Substitutions in a Minibinder Against an Actinomycete MarR Family Transcriptional Regulator

Target, a MarR family transcriptional regulator: MSSARGTSGVRADLAVEAAAIHVDRSALSVLLSLHTADRPLRIGEIAARMQVVGPHVTRQVNELERRGLVVRVTDPDDQRARLIEATPDSAKATERYIGAIIDWLADALADDITTRLTALDDEPPTASSG

Starting binder: SAKSILEAAFEILGSAAADLVAKELVKPLKSLLSDTGTSDATKKIVEEEIEEIKEFLEENADEEQVNIFEKVLKN

A model of the two together, with the target as the first chain:
Amino acid sequence: MSSARGTSGVRADLAVEAAAIHVDRSALSVLLSLHTADRPLRIGEIAARMQVVGPHVTRQVNELERRGLVVRVTDPDDQRARLIEATPDSAKATERYIGAIIDWLADALADDITTRLTALDDEPPTASSG
Amino acid sequence: SAKSILEAAFEILGSAAADLVAKELVKPLKSLLSDTGTSDATKKIVEEEIEEIKEFLEENADEEQVNIFEKVLKN
Repeated sequence: MSSARGTSGVRADLAVEAAAIHVDRSALSVLLSLHTADRPLRIGEIAARMQVVGPHVTRQVNELERRGLVVRVTDPDDQRARLIEATPDSAKATERYIGAIIDWLADALADDITTRLTALDDEPPTASSG
Repeated sequence: SAKSILEAAFEILGSAAADLVAKELVKPLKSLLSDTGTSDATKKIVEEEIEEIKEFLEENADEEQVNIFEKVLKN
């Protein structure tokens, strides 16, 4: 028995995450590939980075383009080639998503270091009182 | 632990995780090792964290990404 909150809540959460790039894993990998390359990429270059075949990337790019998250541009050095470029807004959103994840990971590592250091210093038996 | 933190990073960031971990997490750790204000106990723990990250990358990333990590440690 499904509840309205269970179904509608999941869809609402995905809509709220749209400002933080709410895409499936494959589409996110396209945006991450463009971000780390820091330049427009050919479909084949994206496919190599993701270790998938070109038609898979084309499907993801078509969906991203439909949503206004990437554009296709012609390579000025090779007019047979199309490059995929993140739109300015999606590039900023991708950067914010990555930055938030990196900040969280850095904090988690700092906490882990502190915990290990505290464990080295605070191992004597204690008669503690509450 | 460093392992569980890195597992989360790879789950979230996918193939980009190795490059971002090396550049954004390991570099600050390396700076702690060269800082004369960092205690010997802290440096030892930081070295252990870096070794755990290296081992994780060897199991979960390709050889080129591990080589990038090692270059960040040297420079």

All complexes here are computer models, and the binding outcomes drawn from them are predictions, not measurements.

1. With Ile45→Asp in the binder's third helix, predicted affinity falls sharply below that of the starting design, which remains the running best. Ile45 rests against the target's Ile113, Arg116, Leu117 and Leu120, whereas the variant cannot be placed reliably on the target. The likely cause is the cost of burying a carboxylate in a largely hydrophobic patch.

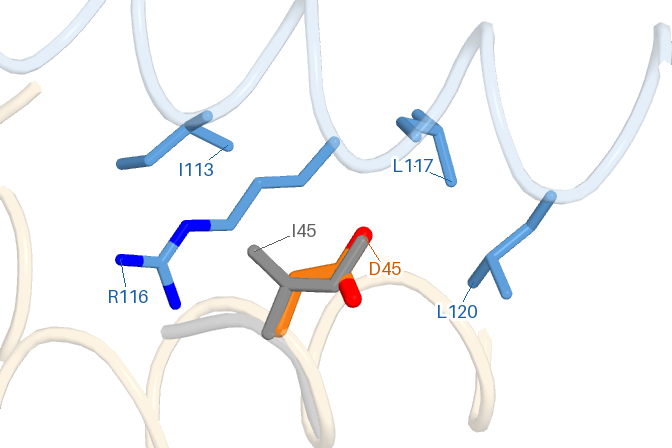
Ile45→Asp, overlaid on the earlier pose near target Ile113, Arg116, Leu117 and Leu120, with the old side chain gray, the new one orange and target residues blue. Dashes in these pictures mark polar contacts in a single prediction; a bond that most other predictions lack is treated as absent in the text.

2. The variant carrying Leu25→Gln and Glu48→Asp is expected to be a weaker binder and is set aside. In the second helix, Gln25 keeps the leucine's contacts with target Leu105, Ala106 and Leu109, but brings a polar amide among them. In the third, the shorter Asp48 loses the salt bridge to target Arg116. Either change could be responsible.

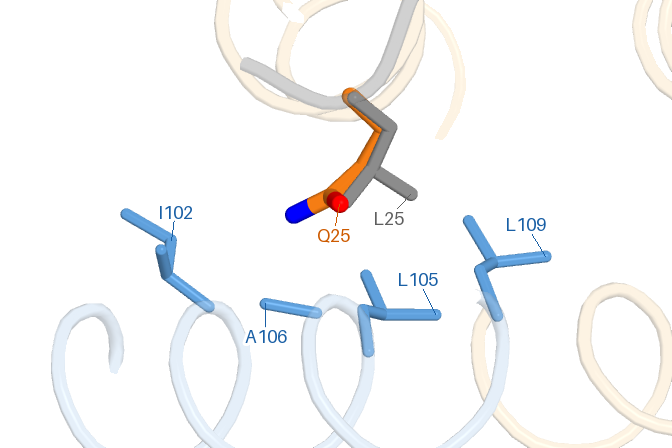
Leu25→Gln beside target Leu105, Ala106 and Leu109.

3. Ser1→Asn with Leu25→Ala leaves predicted affinity about level, and the running best stands. Asn1, at the binder's amino terminus, makes a backbone hydrogen bond to target Asp112, while Ala25 retains only Leu105 of the leucine's partners. New backbone hydrogen bonds from binder residues 11 and 12 to target Arg25 may offset the lost packing.

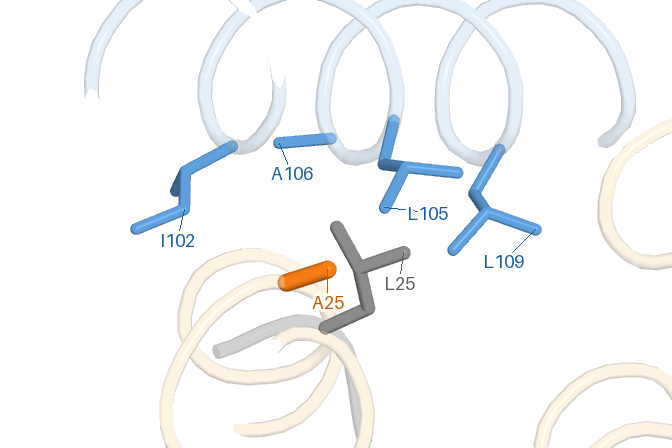
Leu25→Ala beside target Leu105, Ala106 and Leu109.

4. Predicted affinity falls when Ser1→Ala, Ala2→Glu and Leu20→Glu are combined, so none is kept. Ala1 has no lasting contact, and Glu2 reaches target Leu109 but lies near the like charge of Asp112. In the second helix, position 20 trades hydrophobic contact with target Ile98 for a hydrogen bond to His35. Repulsion and lost packing are both plausible causes.

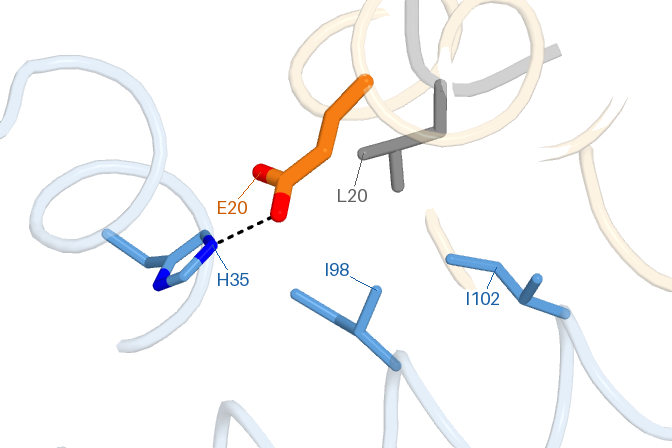
Leu20→Glu with target His35, Ile98 and Ile102.

5. Ala8→Glu and Ile12→Tyr, both in the first helix, give a variant that is expected to bind more weakly and is discarded. Glu8 still lies against target Trp104. Tyr12 keeps the target's Ile101 but leaves Trp104, meeting Leu14 and making a backbone hydrogen bond to Tyr97. The bulky ring may shift the binder, since the distant salt bridge between its Glu49 and target Arg116 also disappears.

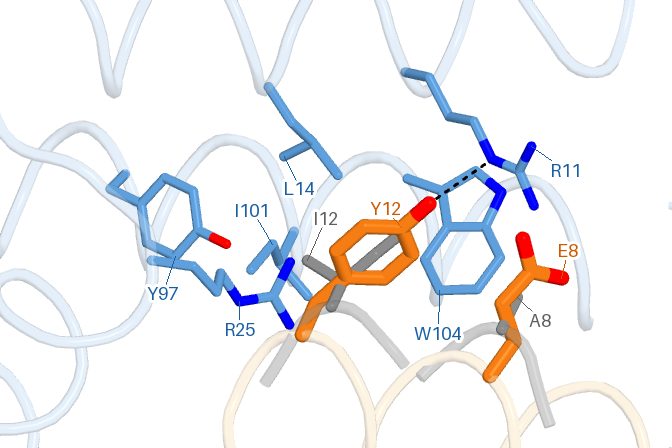
Ile12→Tyr and Ala8→Glu among target Leu14, Tyr97, Ile101 and Trp104.

6. Leu25→Ala alone makes no appreciable difference to predicted affinity and is not adopted. Ala25 again holds only target Leu105, but the binder's Leu29 and Glu49 now reach Leu109. Neighbors appear able to cover for the missing bulk, so a large side chain is not essential here.

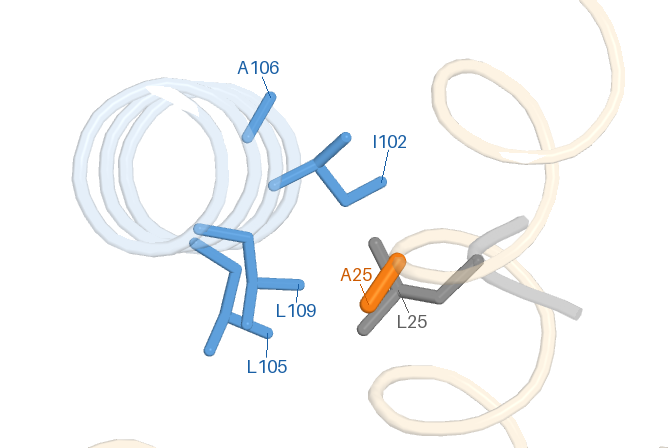
Leu25→Ala with target Ile102, Leu105, Ala106 and Leu109.

7. After Ala16→Val and Thr42→Gln, predicted affinity is much as before, and so the running best is unchanged. Val16, early in the second helix, settles against target Leu32 and Thr36, which alanine only grazes. Gln42, in the third helix, likewise comes closer to target Leu117. This extra packing evidently adds little.

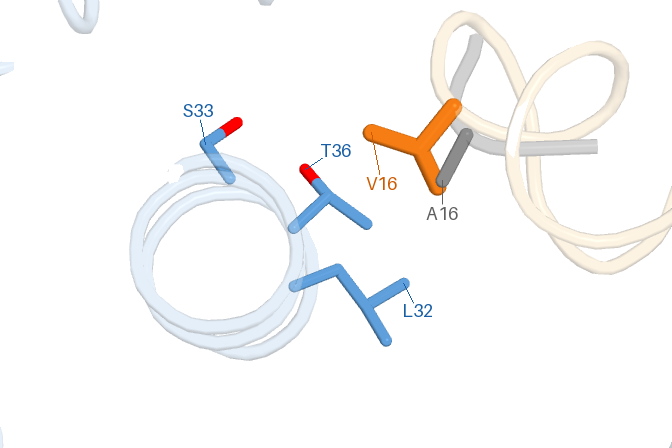
Ala16→Val beside target Leu32, Ser33 and Thr36.

8. The Ala16→Glu variant is expected to be a stronger binder and becomes the running best. Glu16 lies along the target's Leu32, Ser33 and Thr36, hydrogen-bonds to Ser33 and forms a salt bridge with Arg49. Since valine offers packing without a predicted gain, the benefit probably comes from a carboxylate that reaches these polar partners.

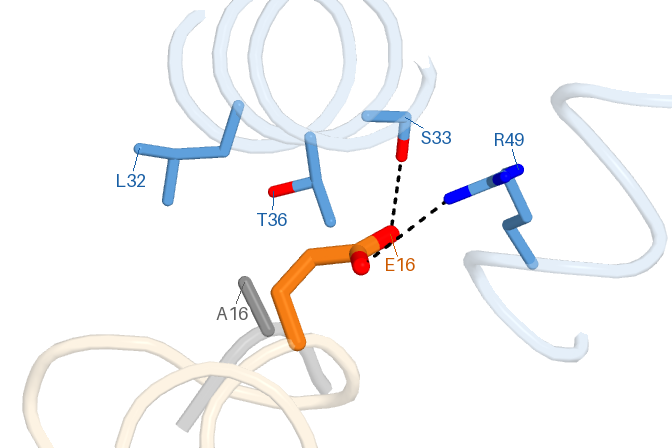
Ala16→Glu with target Leu32, Ser33, Thr36 and Arg49.

9. Predicted affinity holds roughly steady with Glu52→Ile in the third helix, and the substitution is not retained. The salt bridge to target Arg116 is lost, and isoleucine finds no stable partner. This bridge seems dispensable, perhaps because the binder's Glu48 and Glu49 pair with the same arginine.

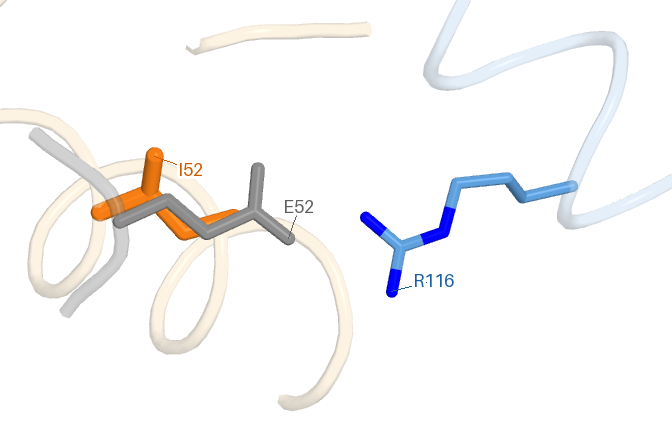
Glu52→Ile near target Arg116.

10. Ser1→Asn, Leu25→Ala and Glu49→Ser together lower predicted affinity and are dropped. Residue 1 keeps its backbone hydrogen bond to target Asp112, but Ala25 only skims Leu105 and Leu109. Ser49 gives up the glutamate's packing with target Ile113 and its salt bridge to Arg116. The first two substitutions are neutral in variant 3, which casts suspicion on the short serine, although that comparison lacks Glu16.

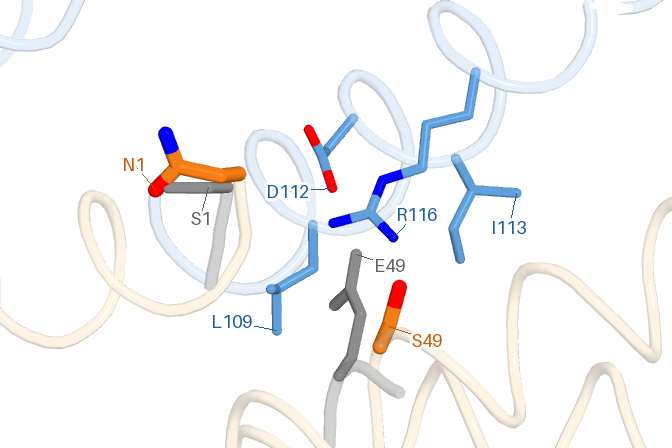
Glu49→Ser and Ser1→Asn with target Leu109, Asp112, Ile113 and Arg116.

11. With Ala2→Met and Leu13→Ile in the first helix, the design is expected to be a weaker binder, and neither is carried forward. Met2 gains target Leu109, and Ile13 preserves the contact with Ile101. However, the binder's Ile5 and Ile12 lose those same partners, and its Ser1 loses the bond to target Asp112. Either substitution may have unsettled the helix.

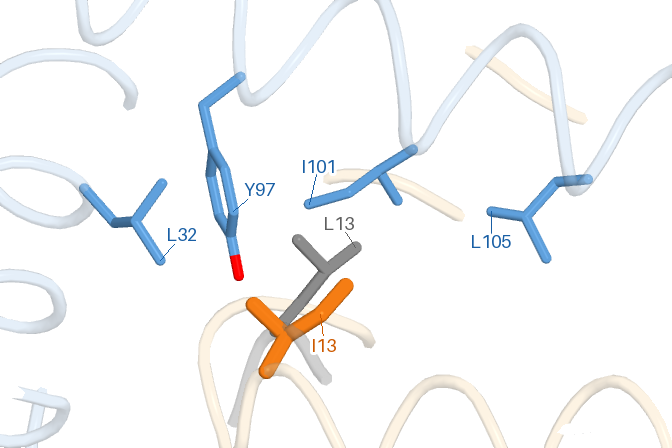
Leu13→Ile among target Leu32, Tyr97, Ile101 and Leu105.

12. Ile12→Ala paired with Asp19→Ile causes a steep fall in predicted affinity, leaving the running best in place. Binder Ala12 abandons the isoleucine's contacts with target Ser8, Ala12, Ile101 and Trp104, and only brushes Arg25. Ile19, in the second helix, loses the aspartate's faint contact with target Thr36. Binder Ala8 also parts from target Trp104, and Glu16 from Leu32. The disturbance cannot be assigned to one substitution.

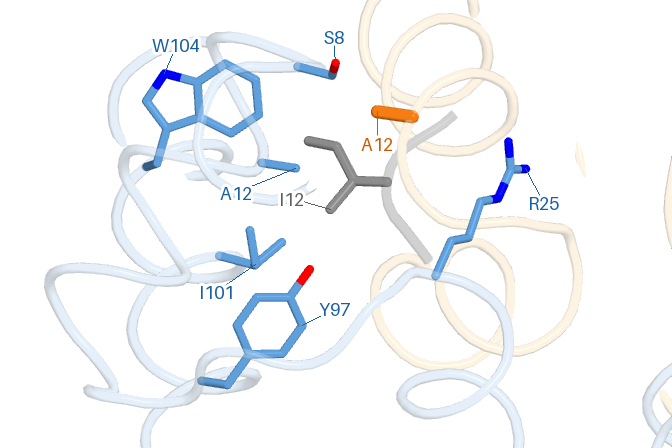
Ile12→Ala with target Ser8, Ala12, Arg25, Ile101 and Trp104.

13. The combination of Glu16→Asp, Glu24→Val and Val46→Ala is expected to be a far weaker binder and is rejected. Asp16 loses all the glutamate's contacts, including those with target Ser33 and Arg49. Val24 adds target Leu105 to the existing contact with Ile102, while Ala46 forfeits only a marginal touch on Ile113. Aspartate's shorter reach is the likeliest explanation, though it is not tested alone.

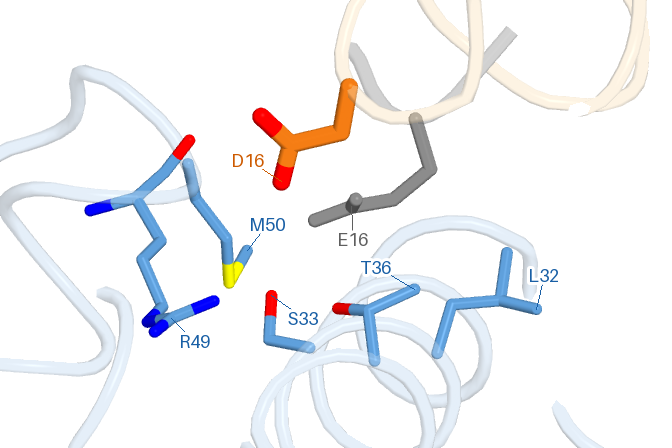
Glu16→Asp with target Leu32, Ser33, Thr36 and Arg49.

14. For Ile12→Ala with Leu32→Thr, predicted affinity rises, and both enter the running best. Binder Ala12 now touches target Ile101 and makes backbone hydrogen bonds to Arg25 and Tyr97, suggesting that a small side chain can let the helix approach closely. Binder residue 32, in the second helix, has no persistent target contact before or after. Alanine also appears in variant 12, so its effect seems to depend on context, and the contacts do not explain the role of Thr32.

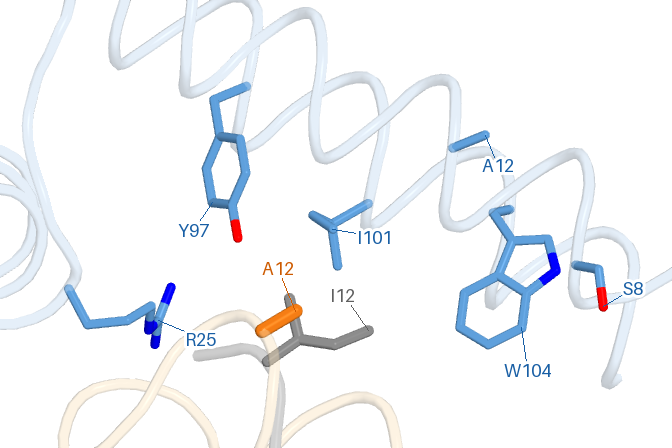
Ile12→Ala with target Arg25, Tyr97, Ile101 and Trp104.

15. Ala9→Pro, Ser15→Arg and Glu48→Gln yield a variant with lower predicted affinity, which is not kept. Pro9 adds target Val10 and Trp104 to its contact with Leu105, but proline may distort the first helix, where binder Ile5, Ala8 and Ala12 all lose contacts. In the following loop, Arg15 exchanges a hydrogen bond to the backbone of target Arg49 for one to Gln51. Neutral Gln48 loses the salt bridge to target Arg116, as aspartate does in variant 2.

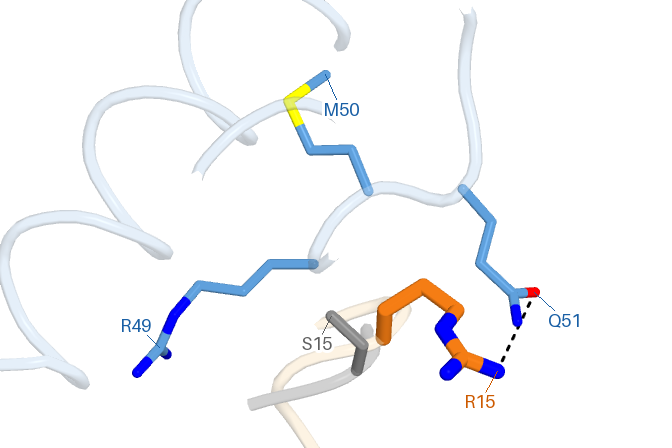
Ser15→Arg beside target Arg49, Met50 and Gln51.

16. With Ala8→Glu, Leu29→Met and Glu49→His, the design is expected to be a stronger binder, and all three join the running best. Glu8 keeps target Trp104 and hydrogen-bonds to the backbone of Val10 and Arg11, bonds it lacks alongside Tyr12 in variant 5. Met29, in the second helix, maintains the contact with target Leu109. His49 gives up the salt bridge to target Arg116 but, unlike serine, stays against Leu109 and Ile113, and it replaces a like-charge encounter with Asp112 by a hydrogen bond. The individual contributions cannot be separated.

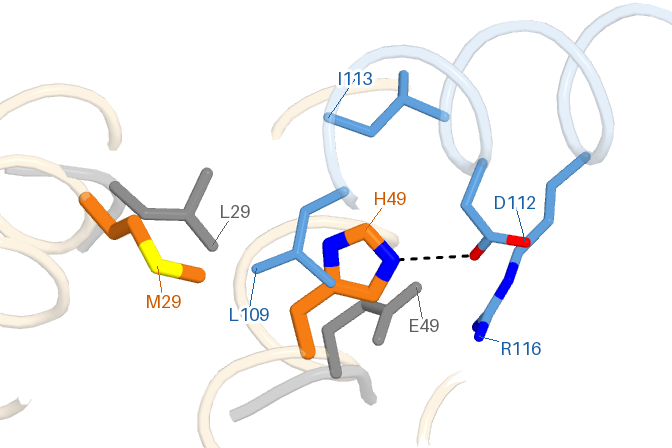
Glu49→His and Leu29→Met with target Leu109, Asp112, Ile113 and Arg116.

Variant 16 is the best design overall, with a confidently modeled interface and a predicted affinity far above that of the start. It carries Ala8→Glu, Ile12→Ala, Ala16→Glu, Leu29→Met, Leu32→Thr and Glu49→His.

Final binder: SAKSILEEAFEALGSEAADLVAKELVKPMKSTLSDTGTSDATKKIVEEHIEEIKEFLEENADEEQVNIFEKVLKN

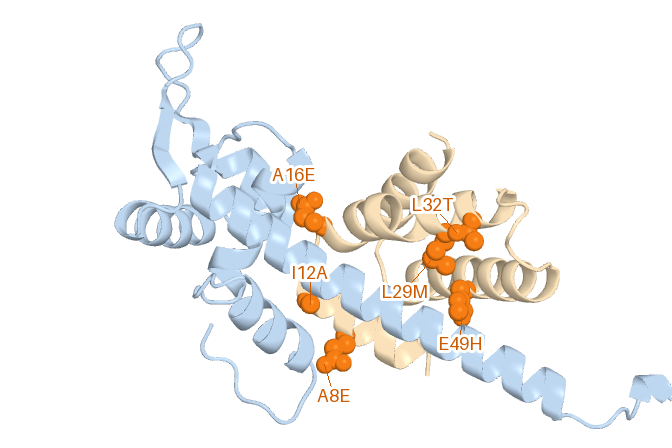
The whole final complex, with the target pale blue, the binder pale orange and side chains that differ from the start as orange spheres.

For this target, the predictions favor a hydrophobic face bordered by polar groups of the right reach. Binder Ile5, Leu6, Leu13, Leu20, Leu25 and Met29 cover the target's nonpolar stretch from Ile98 to Leu109, while Ile45 covers Ile113 and Leu117. The clearest single-substitution lessons are to keep position 45 hydrophobic and to give position 16 a glutamate, long enough to reach target Ser33 and Arg49.

With less certainty, the predictions favor glutamate at binder position 8 for the target backbone at Val10 and Arg11, alanine at 12 in the company of Thr32, glutamate at 48 for target Arg116, and histidine at 49 to combine packing with a hydrogen bond to target Asp112. Alanine at 25 and isoleucine at 52 are tolerated. Aspartate at 45 is the firmest thing to avoid. Combined variants also caution against shortening the side chains at 16, 48 and 49, and against glutamate at 2 or 20, proline at 9, tyrosine at 12 and isoleucine at 19.